Mutating a nanobody against glycine cleavage system H protein

The starting design is a 125-residue nanobody (VHH), modelled against strands and a loop of its target, glycine cleavage system H protein.

Target sequence: MARVNLFFSKDHEWLRVEGDIAVVGITDYAQHELGDVVYVDLPPVGKELKKGDSGANIESVKAVSDVYAPVSGKIVEVNQNLSNTPVLINQEPFAAGWIFKISMTQTSELQELMDEKKYDEYLKGIAGE

Starting nanobody: QVQLQESGGGLVQAGGSLRLSCAASGRTSSLRSLGWFRKAPGKEREFVAAIFFRVGKIYYADSVKGRFAFSRDNAKNTVYLQMNSLKPEDTAVYYCVAIPLRERGSLTRNSERYWGQGTQVTVSS

Backbone model:
């Protein structure tokens, strides 16, 4: 039912909390809207981001989209598999398609994100439009 | 700063073939992709085929795989789309589209695209 420690942004990023680390990717809705991913511009490890900064950039056959940091922190890991296999974002957006990990500096920012139920409601408000 | 000239459109019967070409000029050394989109009446613009230079691969929309073949002539900065086994559903204005390479540390929105004038492809049944 509910995926524990899973949060969603209005920009269609998901965030999974694992202790002080947040794992970030894009949602199934976002990957469907993007189409086949052809390249991912991954951030350097050690880069410091504020909430709302671009952390990564996804290039697909249809579009270019930023992956915004859902929370402030420091990049501690990136998914190097996306360099060779960017389609993992399409195939397993919540699993093998994760993009980067942030060591969170402002965990209170999680309160500004949506849980899965609120995100599903948000999607209904914008879907088809 | 990138100028695109399409040619090769026209009217053809279903099952027929057409070859589109797109000559690119100007600042072509810093492109992310070069290829085609199409716009049919009452539909959104749709990706058809393009080369993505950073990965060096050609991508096709599922609707055209196996029927359309993309090629390029680097010496002339020209890309080609061989369209075989054409269907009435392929009727559209075909646009050559160049997308610039994103600069390190800056964001590029979809608004930074160079479009050709479009060439009409009409497939009669």
């Amino acid at each position: 039912m509910a995926r524990v420690n899973l949060f969603f942004s209005k920009d269609h990023e998901w965030l999974r909390v694992e202790g002080d680390i947040a794992v970030v990717g894009i949602t199934d809705y976002a990957q469907h809207e993007l189409g086949d991913v052809v390249y991912v511009d991954l951030p350097p490890v050690g880069k410091e981001l504020k909430k709302g900064d671009s952390g990564a950039n996804i290039e697909s056959v249809k579009a270019v989209s930023d992956v915004y940091a859902p929370v402030s922190g420091k990049i501690v890991e990136v998914n190097q598999n996306l360099s060779n296999t960017p389609v993992l974002i399409n195939q397993e957006p919540f699993a093998a398609g994760w993009i980067f990990k942030i060591s969170m500096t402002q965990t209170s920012e999680l309160q500004e994100l949506m849980d899965e139920k609120k995100y599903d409601e948000y999607l209904k408000g914008i879907a088809g439009e | 700063q990138v100028q695109l000239q399409e040619s090769g459109g026209g009217l053809v019967q279903a099952g027929g073939s057409l070859r589109l070409s797109c000559a690119a000029s100007g600042r072509t050394s810093s492109l992310r992709s070069l290829g085609w989109f199409r716009k049919a009446p009452g539909k959104e613009r749709e990706f058809v085929a393009a080369i993505f230079f950073r990965v060096g691969k050609i991508y096709y929309a599922d609707s055209v795989k196996g029927r359309f073949a993309f090629s390029r002539d680097n010496a002339k900065n020209t890309v080609y789309l061989q369209m075989n086994s054409l269907k009435p559903e392929d009727t559209a204005v075909y646009y050559c589209v160049a997308i610039p390479l994103r600069e390190r540390g800056s964001l590029t929105r979809n608004s930074e695209r160079y479009w050709g004038q479009g060439t009409q492809v009409t497939v009669s049944s």

Numbering runs sequentially along each chain, without an antibody scheme. In the nanobody's CDR1 loop, Arg32 forms a salt bridge with target Glu59. In CDR2, Phe52, Arg54, Val55 and Tyr59 together cover target Val38, Tyr39 and Val61, and framework Phe47 also meets that last valine. In CDR3, Arg113 hydrogen-bonds to the backbone of target Lys62. Framework Asp62 lies near a like charge, target Asp36.

Every structure and binding effect described here comes from computation, and none has been measured. Each mutant is made from and compared with the best design so far, called the parent.

What does F52Y+R54Y+L107W do? In the parent, Phe52 rests on target Val38 and Val61, Arg54 lies against target Tyr39, and CDR3 Leu107 grazes target Ser54, Asp66 and Tyr68.

Prediction: The combination is harmful, and the parent stays. No reliable pose emerges, and the three mutations cannot be judged separately.

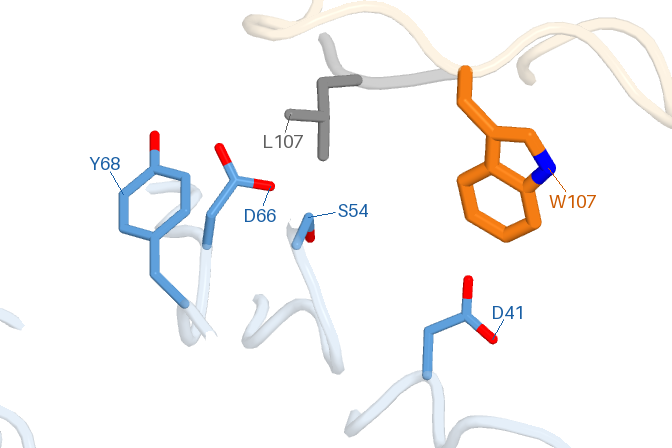
L107W laid onto the parent's pose, with the old side chain gray, the new one orange, and target Asp41, Ser54, Asp66 and Tyr68 blue. In every panel, a dashed line is a polar contact in that particular model; the text follows the consensus of the predictions, so the two can differ.

How does R32K fare? The nanobody's Arg32 touches target Val64 as well as pairing with target Glu59.

Prediction: This mutant is a poorer binder and cannot be placed with confidence. Lysine keeps the positive charge, so arginine's reach or its broad hydrogen-bonding tip may matter too.

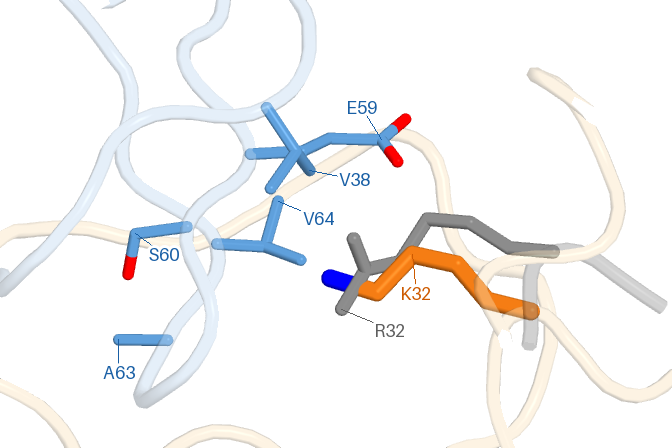
R32K beside target Val38, Glu59 and Val64.

What follows from Y59S, at the CDR2 tyrosine that leans on target Val38?

Prediction: The mutation is damaging, and the pose is uncertain. Serine is probably too short to cover the nonpolar valine.

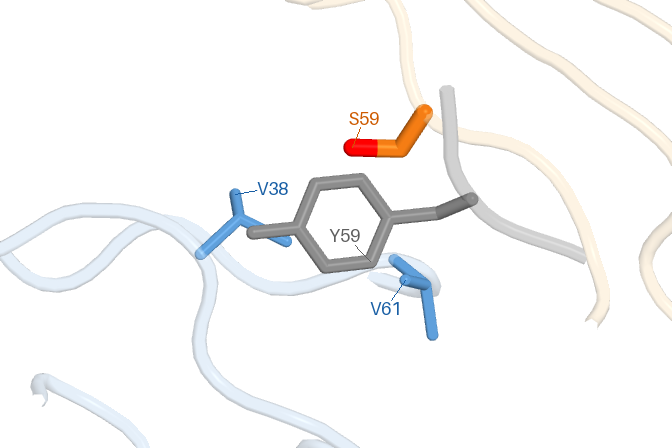
Y59S with target Val38 and Val61.

What about R32E+V55F+R113K? The parent's Arg32 pairs with target Glu59, Val55 touches target Tyr39, and Arg113 bonds to the backbone of target Lys62.

Prediction: Together they are harmful, leaving no dependable pose. Placing a glutamate opposite target Glu59 could cause repulsion, although the other mutations may contribute.

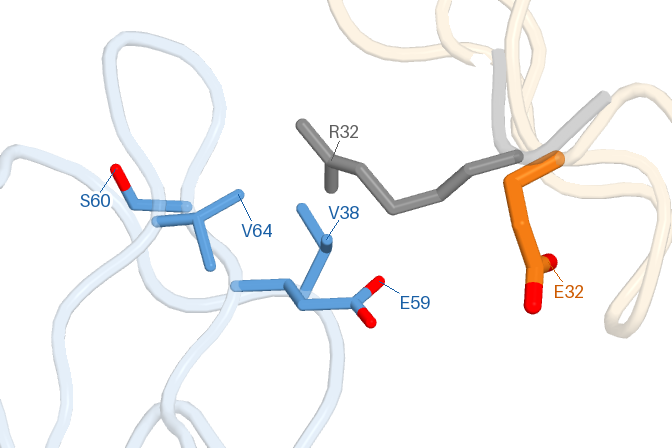
R32E laid onto the parent's pose, near target Glu59, Ser60 and Val64.

How does Y59R+I99M+N110G compare? The nanobody's Tyr59 contacts target Val38. In CDR3, Ile99 has no lasting contact and Asn110 only brushes target Ala63 and Val64.

Prediction: The set is strongly advantageous and becomes the parent. Arg59 still meets target Val38, Met99 lies against target Ala63 and Val64, and Gly110 makes no steady contact. Elsewhere, Arg32 gains a hydrogen bond to target Asn57, Arg54 a salt bridge to target Asp41, and Ser111 a hydrogen bond to the backbone of target Val64. Methionine's reach and glycine's flexibility may help CDR3 settle, but no single mutation can take the credit.

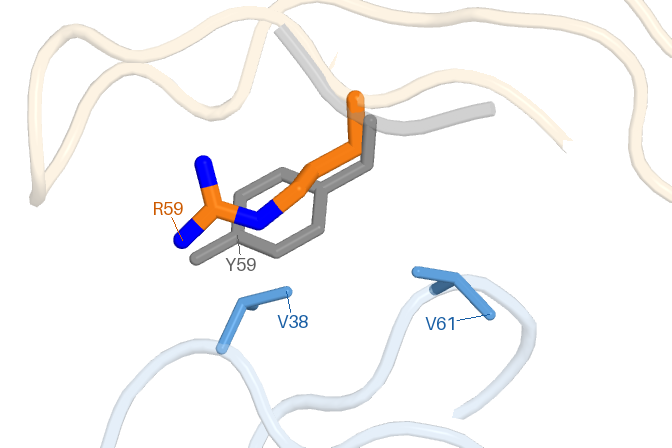
Y59R with target Val38 and Val61.

What happens with S111R, at the CDR3 serine that now bonds to the backbone of target Val64?

Prediction: It is very damaging, and no trustworthy pose is found. A site that suits a small hydroxyl near the target backbone probably lacks room for arginine.

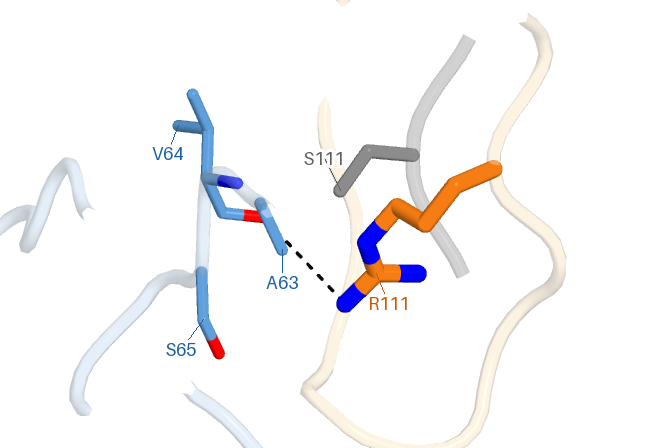
S111R near target Ala63, Val64 and Ser65.

What is the effect of R54S? The parent's Arg54 lies on target Tyr39 and pairs with target Asp41.

Prediction: The result is a much poorer binder whose placement is unresolved. Serine has neither the length nor the charge of arginine, so both interactions are likely lost.

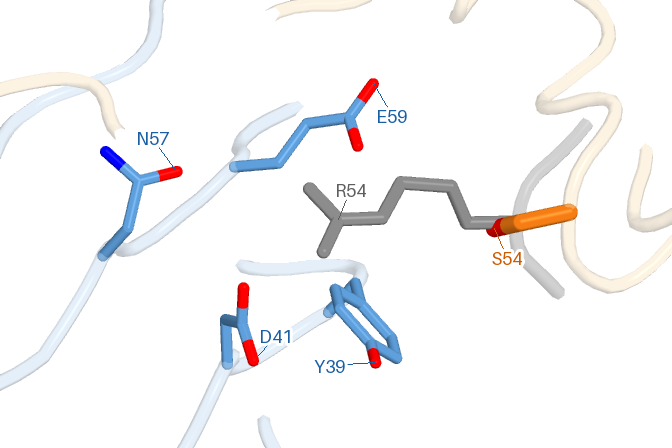
R54S laid onto the parent's pose, with target Tyr39, Asp41, Asn57 and Glu59.

What does M99F do where the nanobody's methionine meets target Ala63 and Val64?

Prediction: It is severely harmful, with no reliable pose. Both side chains are nonpolar, which suggests that a flexible chain fits here and a rigid ring does not.

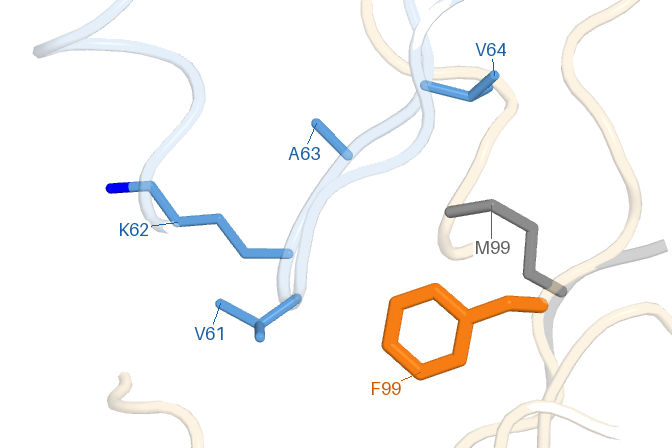
M99F laid onto the parent's pose, beside target Val61 through Val64.

How does G105N fare? Gly105 in CDR3 shares a backbone-to-backbone hydrogen bond with target Asp66.

Prediction: This mutant is a far poorer binder, and its pose is uncertain. The bond may depend on a close approach or a backbone conformation that glycine adopts most easily.

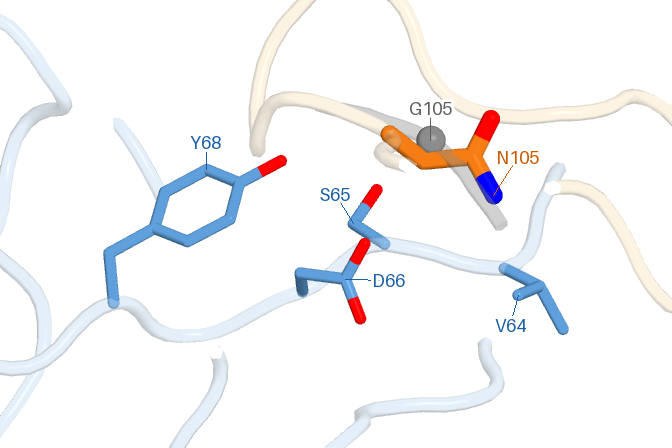
G105N near target Val64, Ser65, Asp66 and Tyr68.

What comes of G105L+L107A+R113F? The parent's Gly105 bonds to target Asp66, and Leu107 now nestles among target His12, Ala30, Glu33 and Leu34. Its Arg113 touches target Lys62 and bonds to that residue's backbone.

Prediction: The combination is highly damaging and yields no dependable pose. Crowding at position 105 and lost nonpolar contact at 107 are plausible causes, but this mutant isolates neither.

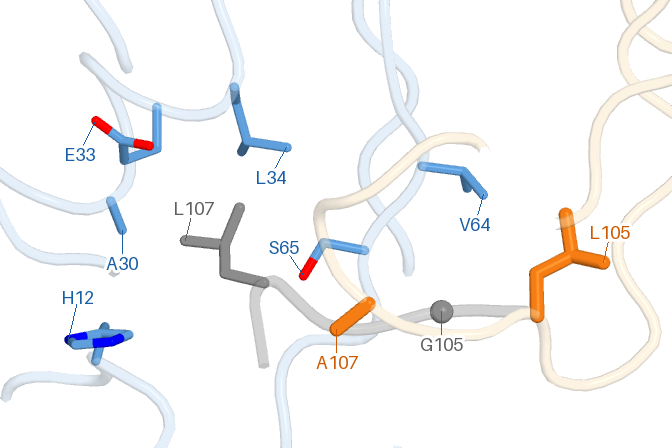
G105L+L107A laid onto the parent's pose, with target His12, Ala30, Glu33 and Leu34.

What does R113F do alone, replacing the arginine that lies against target Lys62 and bonds to its backbone?

Prediction: It is harmful. Phe113 still touches target Lys62 but cannot make the hydrogen bond. The nanobody also loses the Arg104 salt bridge to target Asp66, the Leu107 contact with target His12, and the Ser111 bond to target Val64. The ring may push the rest of CDR3 out of position.

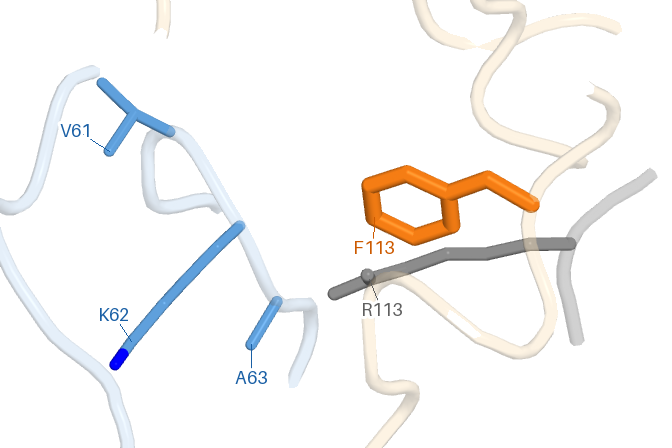
R113F beside target Val61, Lys62 and Ala63.

And what of R113L, at the same arginine next to target Lys62?

Prediction: This mutation is helpful and is carried into the parent. Leu113 makes only glancing contact with target Lys62, so the contacts do not explain the gain. Arginine's hydrogen bond appears dispensable, and leucine may accommodate the loop better than either arginine or phenylalanine.

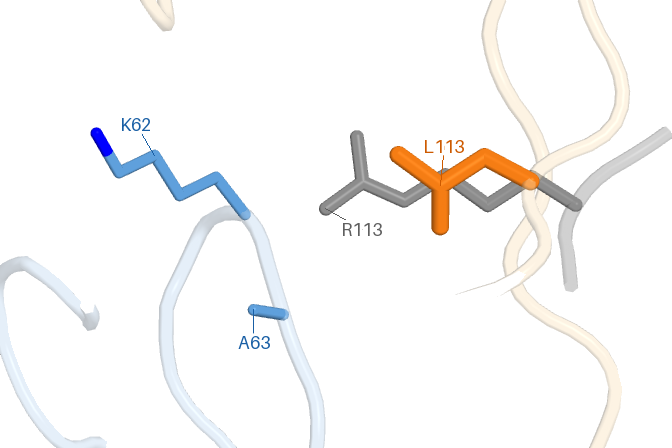
R113L beside target Lys62 and Ala63.

How does R59G+G105A+S106D perform? In the parent, Arg59 touches target Val38, Gly105 bonds to target Asp66, and Ser106 rests against target Tyr68.

Prediction: It is a much poorer binder. None of the new residues keeps a steady contact, and Leu107 leaves target Leu34, although Leu113 now settles against target Lys62. Both CDR2 and CDR3 seem to loosen, and the blame cannot be apportioned.

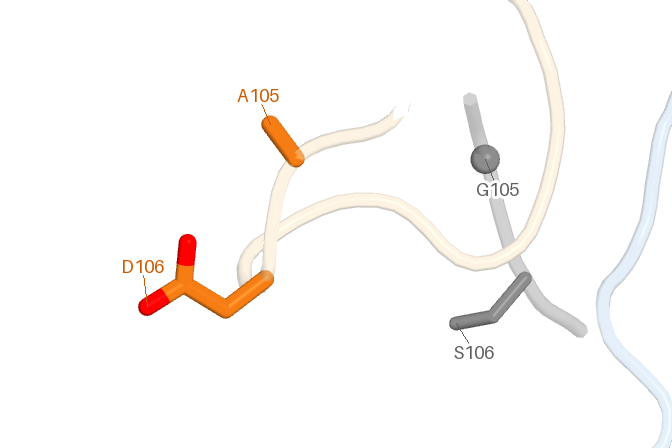
G105A+S106D, with the parent laid onto the mutant's pose and no target residue near enough to draw.

What does G105L do by itself, at the glycine whose backbone pairs with target Asp66?

Prediction: It is very harmful, and the nanobody cannot be placed reliably. Polar asparagine and nonpolar leucine both fare badly here, suggesting that the difficulty lies in having a side chain at all.

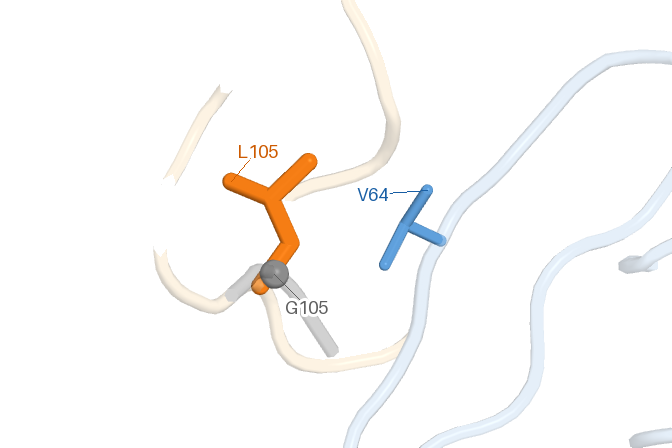
G105L near target Val64.

What happens with R59Y, which returns the starting tyrosine to where the parent's arginine touches target Val38?

Prediction: It is strongly advantageous and gives the new parent. Tyr59 covers target Val38 and Val61, while Phe52 gains contact with target Glu59 and Ser60, and Arg54 adds a salt bridge to target Glu59. The ring probably suits these valines better than arginine or serine does, seating CDR2 more closely. This suggests that the earlier gain from Y59R+I99M+N110G came from one or both CDR3 mutations.

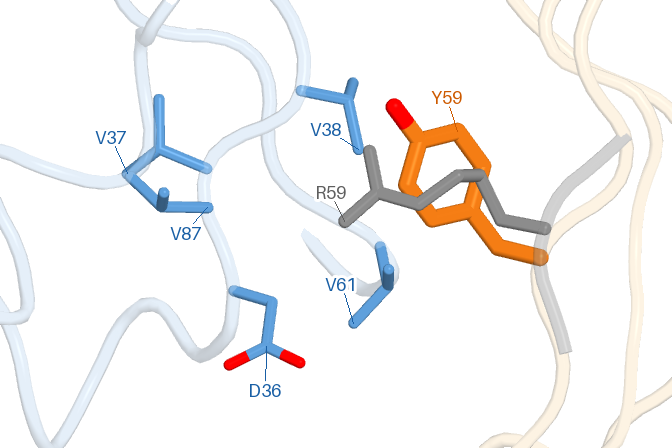
R59Y with target Asp36, Val37, Val38 and Val61.

What is the effect of E103L, at a CDR3 glutamate lying against target Val64?

Prediction: The mutation is damaging. Leu103 keeps that contact, but neighbouring Arg104 loses hydrogen bonds to target Ser54, Asn57 and Ser65. Glutamate may help hold the loop's shape, which would outweigh a more nonpolar match to valine.

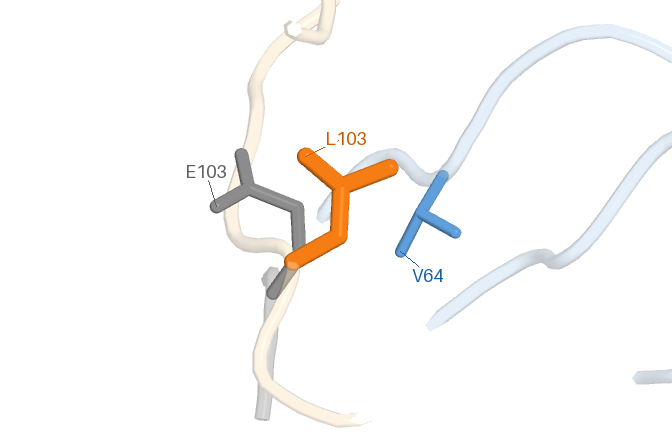
E103L beside target Val64.

How does S106G fare, removing the CDR3 side chain that rests on target Tyr68?

Prediction: The mutant is a far poorer binder. Gly106 forms a backbone hydrogen bond to target Tyr68, and Arg102 gains a bond to the backbone of target Val64. However, Arg54 loses its salt bridges to target Asp41 and Glu59, and Met99 leaves target Val64. Added flexibility may let the nanobody shift, trading established contacts for less useful ones.

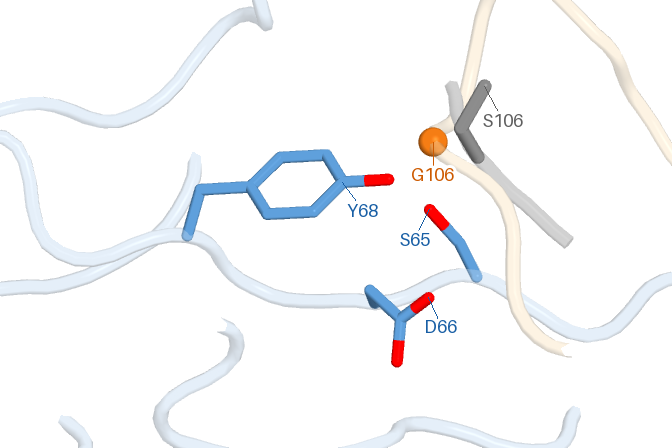
S106G near target Ser65, Asp66 and Tyr68.

The best design overall is the parent produced by R59Y. It differs from the start by I99M+N110G+R113L and is a far better predicted binder, with a confidently modelled interface.

Final nanobody: QVQLQESGGGLVQAGGSLRLSCAASGRTSSLRSLGWFRKAPGKEREFVAAIFFRVGKIYYADSVKGRFAFSRDNAKNTVYLQMNSLKPEDTAVYYCVAMPLRERGSLTRGSELYWGQGTQVTVSS

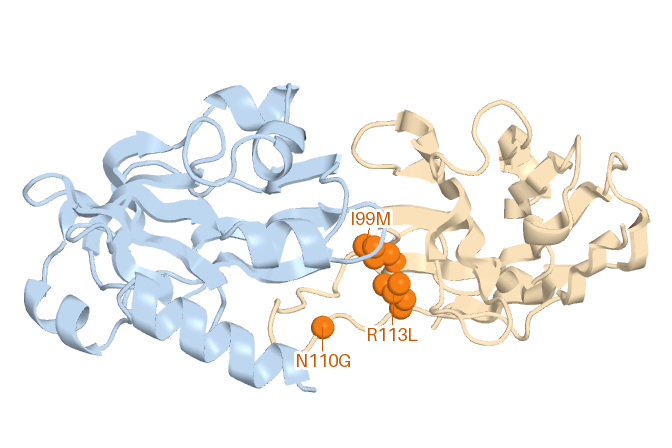
The final complex, with the target pale blue, the nanobody pale orange, and side chains that differ from the start as orange spheres.

Against this target, the predictions favor aromatic cover for exposed valines, with arginines facing nearby acids. Nanobody Phe47, Phe52 and Tyr59 cover the patch formed by target Val38 and Val61. Its Arg32 and Arg54 pair with target Glu59, and Arg54 also reaches target Asp41 and Tyr39.

In CDR3, they favor flexible, nonpolar Met99 against target Ala63 and Val64, with small Ser111 nearby and leucine at 113. Gly110 accompanies these, though its own contribution is untested. The stretch from Glu103 to Leu107 is best preserved: Arg104 and Gly105 pair their backbones with the target strand at Ser65 and Asp66, Ser106 meets target Tyr68, and Leu107 sits against target His12, Ala30 and Leu34.

The predictions argue against lysine at nanobody position 32, serine at 54 or 59, phenylalanine at 99 or 113, leucine at 103, a side chain at 105, glycine at 106 and arginine at 111. They favor judging each mutation across the whole interface, because a local contact can survive while others farther away are lost.